Mutations in a nanobody designed against an archaeal nucleotidyltransferase domain protein

Target, a nucleotidyltransferase domain protein from Archaea: MFVVAVAYVKTIAQFKDRLVKEFEDWIESIVLYGSVAKNKTHRNSDIDILLVTRDNDKRLYDKISKIRTKIDLENNTLTSLVHMSSEELERYIKLGSPFVKSVAEEGVILYDSGIFKKFRESLVIKG

Starting nanobody (the binder, numbered sequentially along its chain): EVQLVESGGGLVQAGGSLRLSCVASGIDMRYYILAWYRQPPGNERDWVATIIGAQTEDADSVKGRFTVSRDNAKNTLYLQMNSLEPEDTATYYCWDLAHEIWGQGTLVTVSS

Predicted starting complex, target first:
């Protein structure tokens, strides 16, 4: 059973800190979405994270996935990662992806090199 | 440039109340995780409370006495502190998880 509040905050902070420290040159943005970001957290709610990276290096992603698993085990949390490159993010924006639009409108930013801010601003302009 | 500025600290008698404010510039608080920490004299900073969206989480030591809230129109985070005890004496800091930025702090002194 997941420890509600404290465990979620601890996992989010640890995950963001580890990723930025170890993969700063590769990571473009880390954005929290889903029930935790939307104020609808239940005891068993996943921590949902959109990870945006410079490219699709699978070896770097696999290292990050292992970090996610280790932190989740330590804190008894469940973190789900959705991964895309900055190029894929831009394409999904142009295609009008409901998922990407929802994350842009309601997502909580854990880290951003600037790409997600630019994306969010483009939605306001189109508005 | 992201800045956080705390205010509202002061001297208060035990059992009293105080409301702290943290005004942000350079970010829209709605989209960030913010927290209150406090540093008692001669000690390390301790976590007090966090806000994520409209969800709030409080440390056990302040649960039931402190309430964190946010006014999105004023881009301001609040900490309402009730039933203050001398052990609550500390410098209180606002913190932004994404940018790892602290405010300058505001001193709260609780007298017996």
């Amino acid at each position: 059973m997941f420890v509600v509040a404290v465990a979620y905050v601890k996992t989010i902070a640890q995950f963001k800190d580890r990723l930025v420290k170890e993969f700063e040159d590769w990571i473009e943005s880390i954005v929290l979405y889903g029930s935790v970001a939307k104020n609808k957290t239940h005891r068993n709610s996943d921590i949902d994270i959109l990870l945006v990276t410079r490219d699709n290096d699978k070896r770097l992603y696999d290292k990050i996935s292992k970090i996610r698993t280790k932190i989740d085990l330590e804190n008894n949390t469940l973190t789900s990662l959705v991964h895309m490159s900055s190029e894929e993010l831009e394409r999904y924006i142009k295609l009008g992806s409901p998922f990407v639009k929802s994350v842009a409108e309601e997502g909580v930013i854990l880290y951003d090199s600037g790409i997600f801010k630019k994306f969010r601003e483009s939605l306001v302009i189109k508005g | 440039e992201v800045q956080l500025v705390e205010s509202g600290g002061g001297l208060v008698q035990a059992g009293g109340s105080l409301r702290l404010s943290c005004v942000a510039s350079g970010i829209d608080m709605r989209y960030y995780i913010l927290a209150w920490y406090r540093q008692p004299p001669g000690n390390e900073r301790d976590w007090v409370a966090t806000i994520i969206g409209a969800q709030t989480e409080d440390a056990d030591s302040v649960k039931g006495r402190f309430t964190v809230s946010r006014d999105n129109a004023k881009n301001t985070l609040y900490l309402q502190m009730n039933s203050l005890e001398p052990e609550d004496t500390a410098t209180y800091y606002c913190w932004d998880l994404a940018h790892e930025i602290w405010g300058q702090g505001t001193l709260v002194t609780v007298s017996s």

Nothing here has been tested at the bench, and all structures and effects on binding are computed predictions.

1. Compared with the starting sequence, the first working design, I52Y is computed to be negative for binding. Binder Ile52, in CDR2, only grazes target Val9, Ile12, Leu32, Val36 and Asn39. Tyrosine packs against the two valines, but binder Ala54 loses its packing on target Asn39, so the larger ring may gain its contacts at a neighbor's expense.

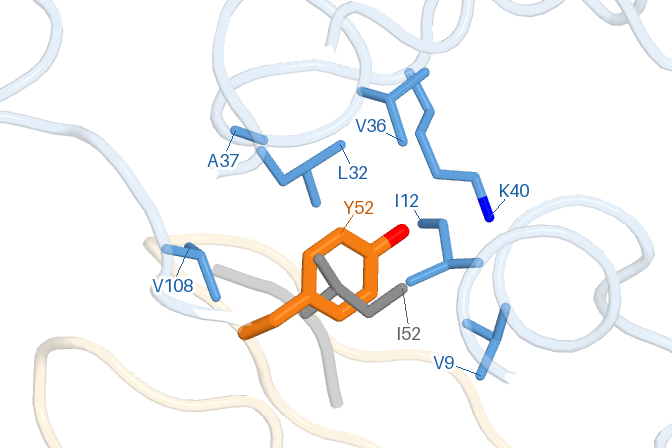
I52Y near target Val9, Ile12, Leu32 and Val36, with the old side chain gray, the new one orange and target residues blue. Throughout, dashed lines are the polar contacts of just the one model drawn; the text follows the consensus of the predictions, so the two can differ.

2. The R30N/Y31W/A98G mutant is predicted to perform far worse than the working design. In CDR1, Arg30 brushes target Val108, while Tyr31 shares a backbone hydrogen bond with target Ile109 and rests on Arg120. Ala98, in CDR3, lies against target Leu110. The mutant yields no reliable bound model, and no single mutation can be blamed.

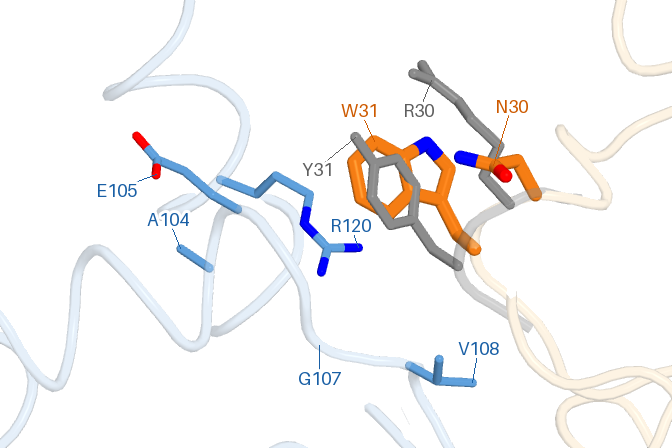
Y31W and R30N near target Glu105, Val108 and Arg120.

3. Prediction places I33L above the working design, and the mutation is carried forward. Ile33, in CDR1, packs on target Val108 and Leu110, whereas leucine touches Ile12, Val108 and Ile109 only lightly. Binder framework residue Trp47 gains target Val4, and binder Glu57 moves from target Ala5 to Val6. Since direct packing decreases, the benefit may lie in how leucine's shape lets the rest of the binder settle.

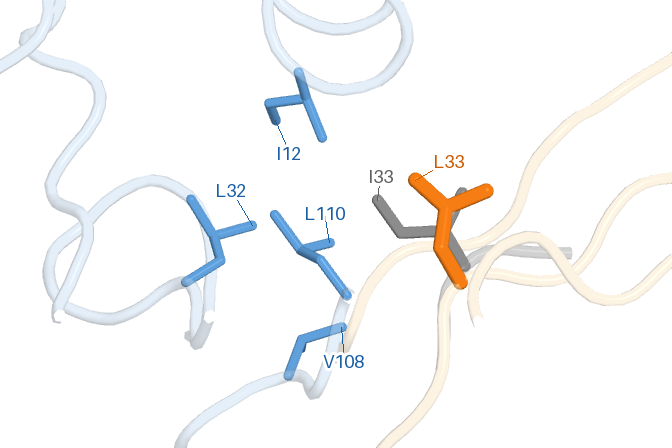
I33L among target Ile12, Leu32, Val108 and Leu110.

4. In silico, the affinity of E100F declines sharply relative to the working design. Glu100, in CDR3, forms a salt bridge with target Lys16, although it also lies near the like-charged Asp17. Phenylalanine cannot form that bridge, and no dependable pose emerges. This charged patch of helix appears to suit a carboxylate better than an aromatic ring.

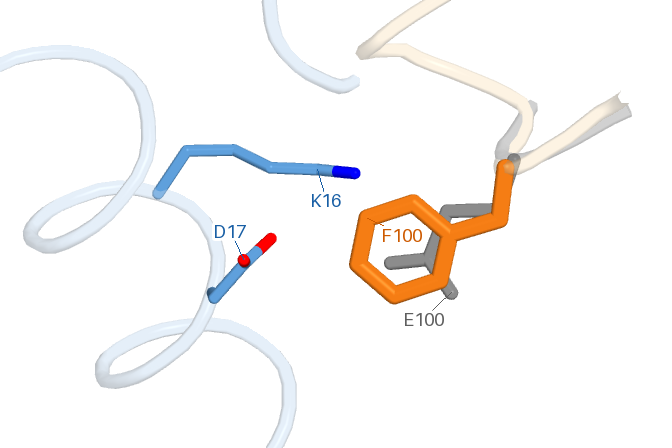
E100F beside target Lys16 and Asp17.

5. For G53L, the predicted verdict is a severely impaired binder. Gly53, in CDR2, makes only glancing contact with target Ala37 and Val108. Leucine packs on Val108, but the binder shifts: its Ile52 loses Val108, and its Gln55 loses target Asn39 and a hydrogen bond to Thr41. There is probably too little room here for a bulky side chain.

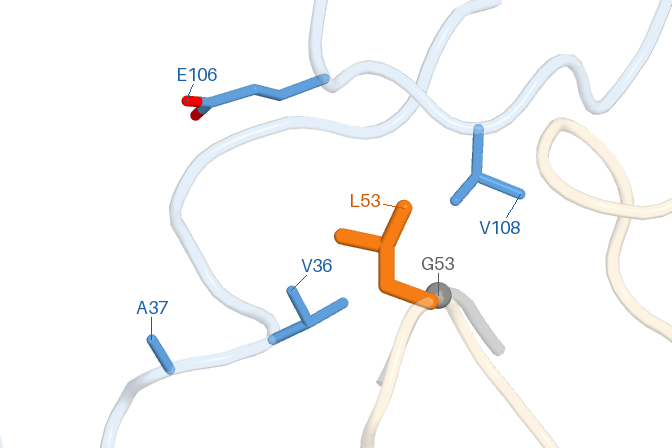
G53L near target Val36, Ala37, Glu106 and Val108.

6. Relative to the working design, E57Q is computed to weaken binding. Glu57, in CDR2, packs on target Val6 and Tyr8 and hydrogen-bonds to Tyr8. Glutamine keeps the bond and the Val6 contact but no longer packs on the ring. That loss may matter, even though binder Leu97 gains target Leu110.

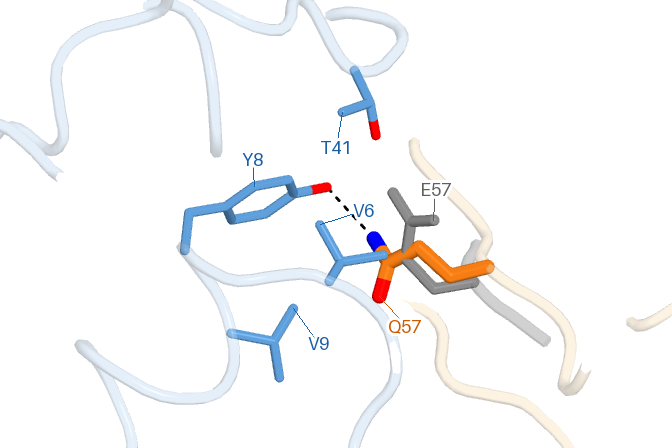
E57Q beside target Val6, Tyr8, Val9 and Thr41.

7. Against the target, E100W is expected to perform much worse than the working design. The salt bridge to target Lys16 disappears, and tryptophan finds no stable contact in its place. Binder Gln55 also loses target Asn39 and Thr41. New hydrophobic contacts by binder Trp47, Thr50 and Leu97 apparently do not compensate.

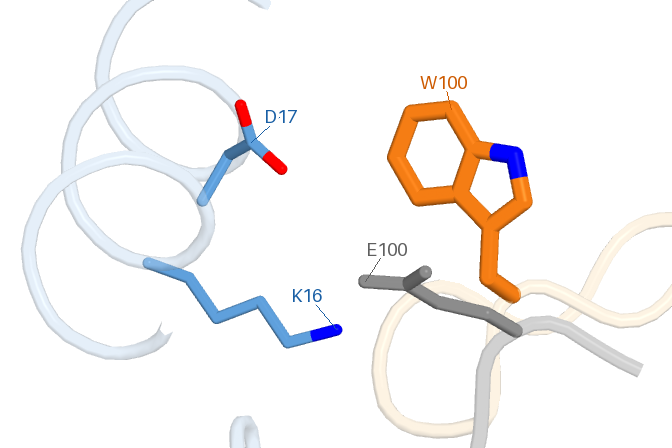
E100W beside target Lys16 and Asp17.

8. The model ranks Y32F/E57L/E100Y below the working design. Phe32, in CDR1, packs on target Ile109 just as tyrosine does. Leu57 lies against target Ala5 and Tyr8 without glutamate's hydrogen bond, and Tyr100 merely skims target Asp17, forfeiting the Lys16 salt bridge. The lost polar contacts are plausible causes, although the contacts do not explain why the decline is milder than with E100F or E100W alone.

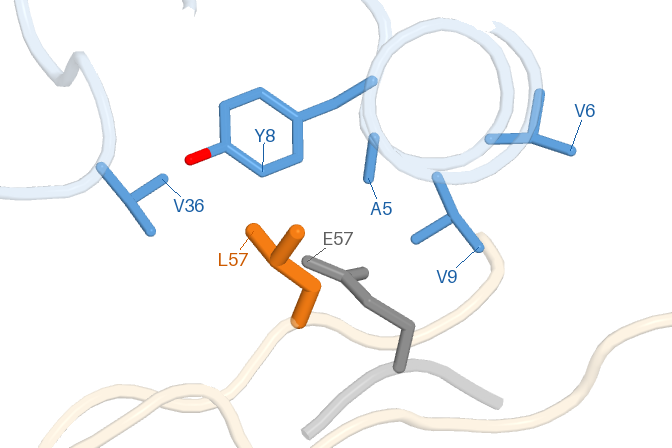
E57L among target Ala5, Val6, Tyr8, Val9 and Val36.

9. Predicted affinity falls steeply for G53I/L97E/E100Q, which has no credible bound model. The mutations add bulk at binder position 53, neutralize the partner of target Lys16, and put a charge in CDR3 where Leu97 packs on target Ala13 and Lys16. Any of the three could contribute.

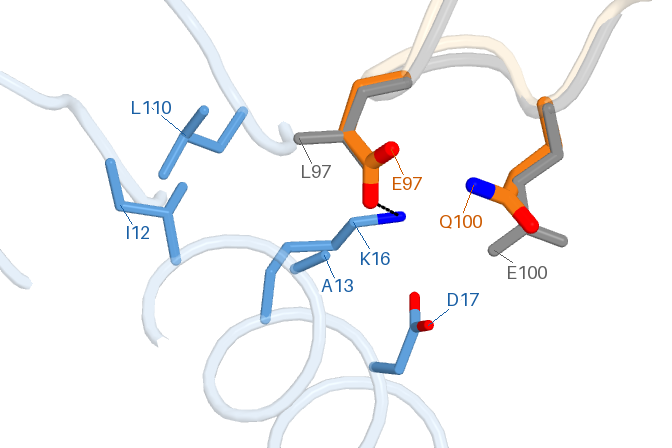
L97E and E100Q near target Ala13, Lys16, Asp17 and Leu110.

10. L97V is modelled as a much poorer binder than the working design. Valine retains the backbone hydrogen bond to target Lys16 but loses leucine's packing on Ala13 and Lys16. The pose moves, separating binder Ile52 from target Val108 and breaking the bond between binder Glu57 and target Tyr8. A short, β-branched side chain seems unable to reach the helix.

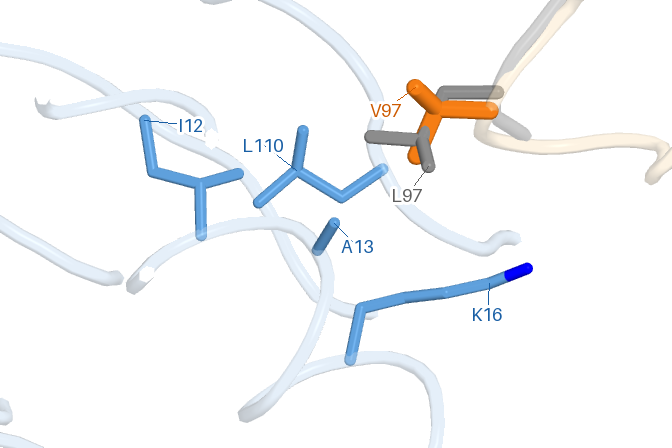
L97V near target Ile12, Ala13, Lys16 and Leu110.

11. The computed effect of L33N on binding is strongly negative, and no trustworthy pose is found. Leu33 has only light contacts, but its target neighbors Ile12, Val108 and Ile109 are all hydrophobic. An amide there would probably shed water without finding hydrogen-bond partners.

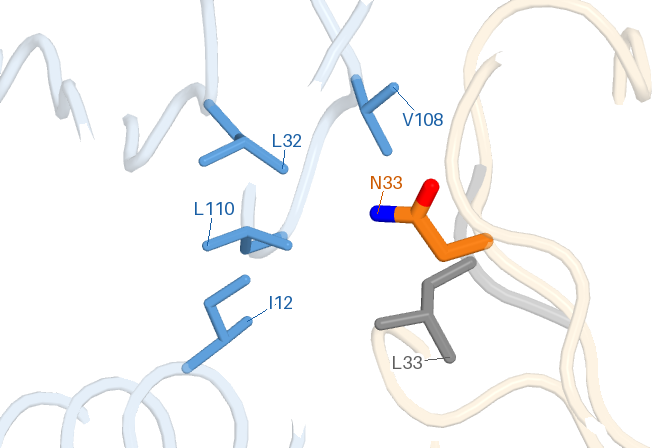
L33N, superimposed on the working design's pose, among target Ile12, Leu32, Val108 and Leu110.

12. The Y31I mutant is predicted to bind less well than the working design. Isoleucine preserves both the backbone bond to target Ile109 and the packing on Arg120, so local contacts do not explain the result. Elsewhere, binder Leu33 and Trp47 gain target Val9, while binder Gln55 loses its bond to target Thr41 and binder Glu57 leaves target Val6.

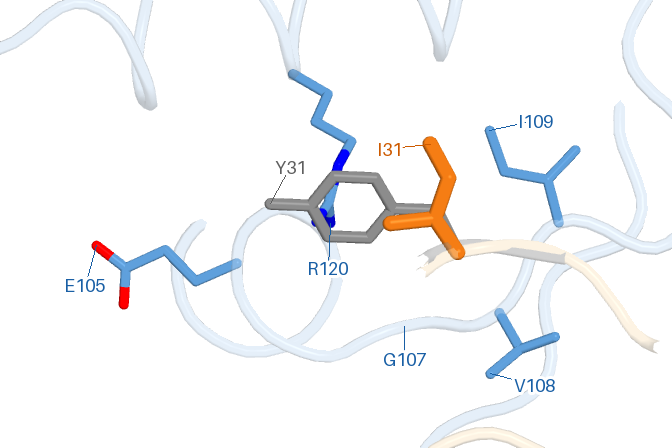
Y31I near target Gly107, Val108, Ile109 and Arg120.

13. Modelling puts E57Y/L97E/A98E far below the working design. Tyr57 packs on target Ala5, Tyr8 and Val9 but loses the Tyr8 hydrogen bond. Glu97 trades packing on target Ala13 for a salt bridge to Lys16, close to the negative Asp17. Glu98 spreads over target Ile109, Leu110 and Tyr111, bonds to the Asp112 backbone and pairs with Lys117. Placing two carboxylates by hydrophobic surface may cost more than these contacts return, though no mutation is isolated.

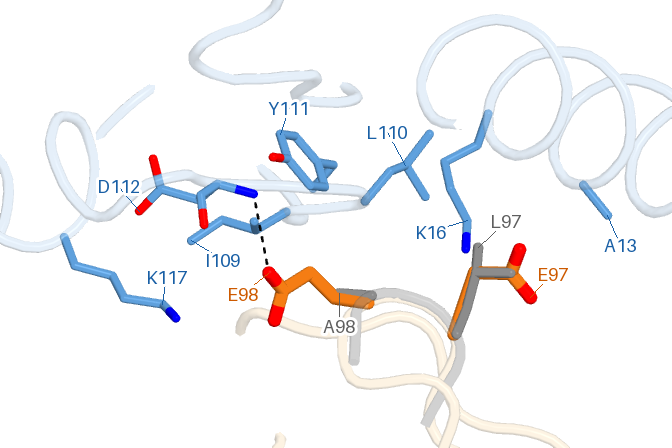
A98E and L97E near target Ala13, Lys16, Leu110, Asp112 and Lys117.

14. In silico, L33I/Q55E/E57D has lower affinity than the working design. Ile33 regains its original packing on target Val108 and Leu110. Gln55, in CDR2, hydrogen-bonds to target Tyr8 and Thr41 and packs on Asn39, Lys40 and Thr41, whereas glutamate keeps only the Lys40 contact. Asp57 exchanges its packing and Tyr8 bond for a bond to the target's Val6 backbone. Undoing I33L and thinning the CDR2 contacts may both count.

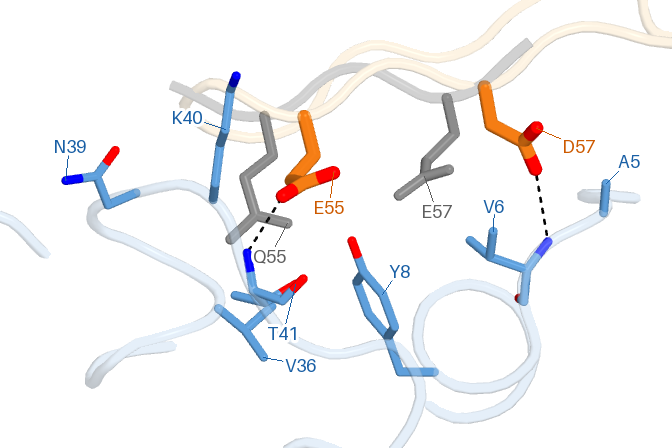
Q55E and E57D near target Val6, Tyr8, Asn39, Lys40 and Thr41.

15. E57D alone is also predicted to give an impaired binder. Like glutamine, aspartate keeps target Val6 and the Tyr8 hydrogen bond but stops packing on Tyr8. Binder Trp47 loses target Val4, and binder Gln55 its bond to target Thr41. Charge is conserved, suggesting that charge and a hydrogen bond are not enough without good packing.

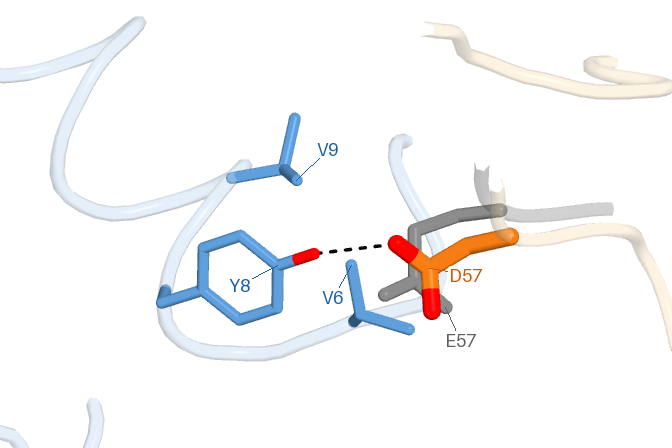
E57D beside target Val6, Tyr8 and Val9.

16. Q55N/E57V/L97M is computed to be positive for binding and becomes the working design, with I33L retained. Asn55 leaves target Tyr8 and the Asn39–Thr41 stretch to pack on Val4 and bond to the Val36 backbone. Val57 gives up target Tyr8 to sit against Val4, Val6 and Val9. Met97 keeps leucine's contacts and adds target Ile12 and Leu110. Binder Leu33, Thr50 and Ala98 also gain target Leu110, Val9 and Ile109, respectively. Fuller hydrophobic packing is a likely explanation, but the credit belongs to the set.

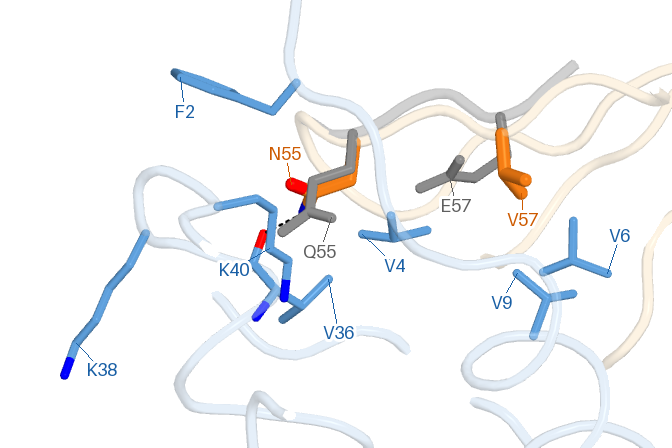
Q55N and E57V near target Val4, Val6, Val9 and Val36.

17. Y31H is expected to perform on a par with the working design and is not kept. Histidine maintains the contacts with target Ile109 and Arg120 and adds a hydrogen bond to the Gly107 backbone, to no clear benefit. Together with Y31I, this suggests that a flat ring of modest size suits the position better than a branched chain.

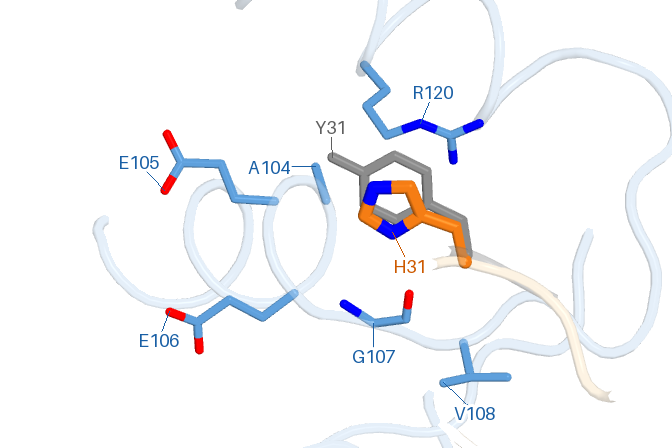
Y31H near target Glu105, Gly107, Val108 and Arg120.

18. Prediction places T56S level with the working design, which retains Thr56. Serine loses this CDR2 residue's packing on target Met1 but keeps its backbone hydrogen bonds to Phe2 and Val4. The main-chain pairing seems to matter more than threonine's methyl group.

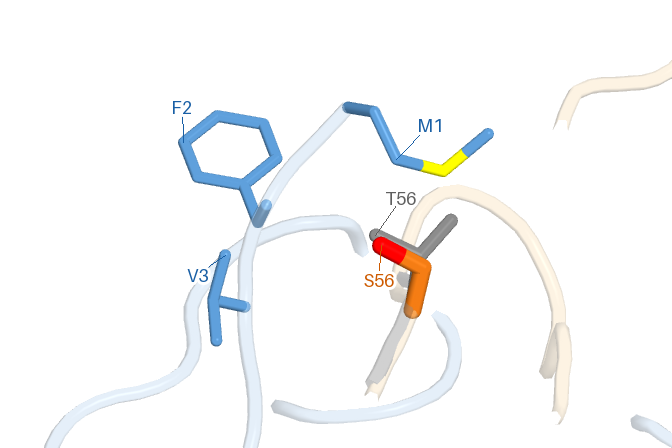
T56S beside target Met1, Phe2 and Val3.

19. The modelled affinity of Y32L/L33K/T50A drops far below that of the working design, with no convincing pose. Binder Tyr32, Leu33 and Thr50 (CDR2) pack on target Ile109, Leu110 and Val9, respectively. The mutations shrink two of these side chains and bring a charge to hydrophobic surface. Lys33 is a reasonable suspect given L33N, but its effect is not separated from the others.

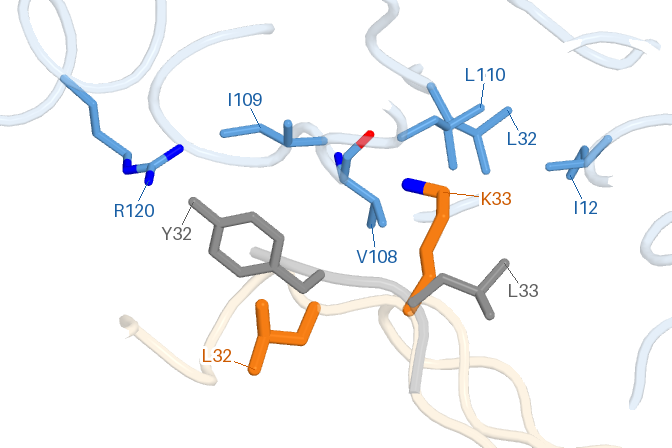
L33K and Y32L, superimposed on the working design's pose, near target Val108, Ile109, Leu110 and Arg120.

The best design overall carries I33L, Q55N, E57V and L97M. It is predicted to bind far better than the starting nanobody, and its interface is modelled with confidence.

Final sequence: EVQLVESGGGLVQAGGSLRLSCVASGIDMRYYLLAWYRQPPGNERDWVATIIGANTVDADSVKGRFTVSRDNAKNTLYLQMNSLEPEDTATYYCWDMAHEIWGQGTLVTVSS

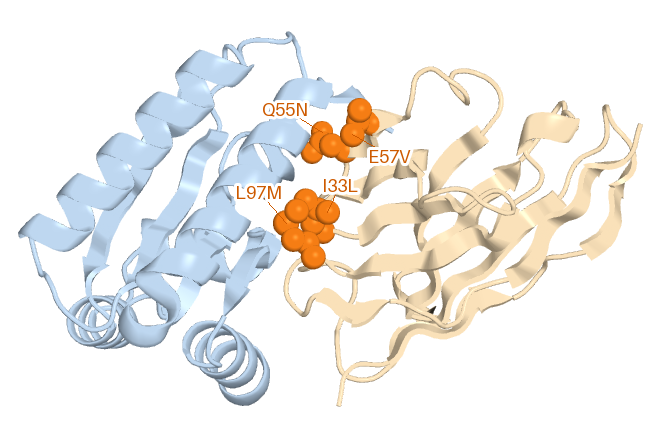
The whole final complex, with the target pale blue, the binder pale orange and side chains that differ from the start as orange spheres.

For this target, the predictions favor hydrophobic packing framed by backbone hydrogen bonds. Binder Tyr31 pairs with target Ile109, and binder Ala54 and Thr56 with the strand bearing target Phe2 and Val4. Position 31 accepts tyrosine or histidine, and position 56 threonine or serine. Binder Tyr32, Leu33, Ile52 and Ala98 cover target Val108 to Leu110, with leucine preferred at 33, while binder Trp47 and Thr50 rest on target Val6 and Val9. Position 97 appears to need a nonpolar side chain long enough to reach target Ala13 and Lys16. Methionine there is favored in combination with Asn55 and with Val57, which meets the target's valine cluster. Position 100 does best as glutamate, paired with target Lys16.

The predictions disfavor added bulk at binder positions 52 and 53, polar side chains at 33, valine at 97, isoleucine at 31, glutamine or aspartate at 57, and aromatics at 100. Extra contacts, even salt bridges, do not by themselves signal better predicted binding.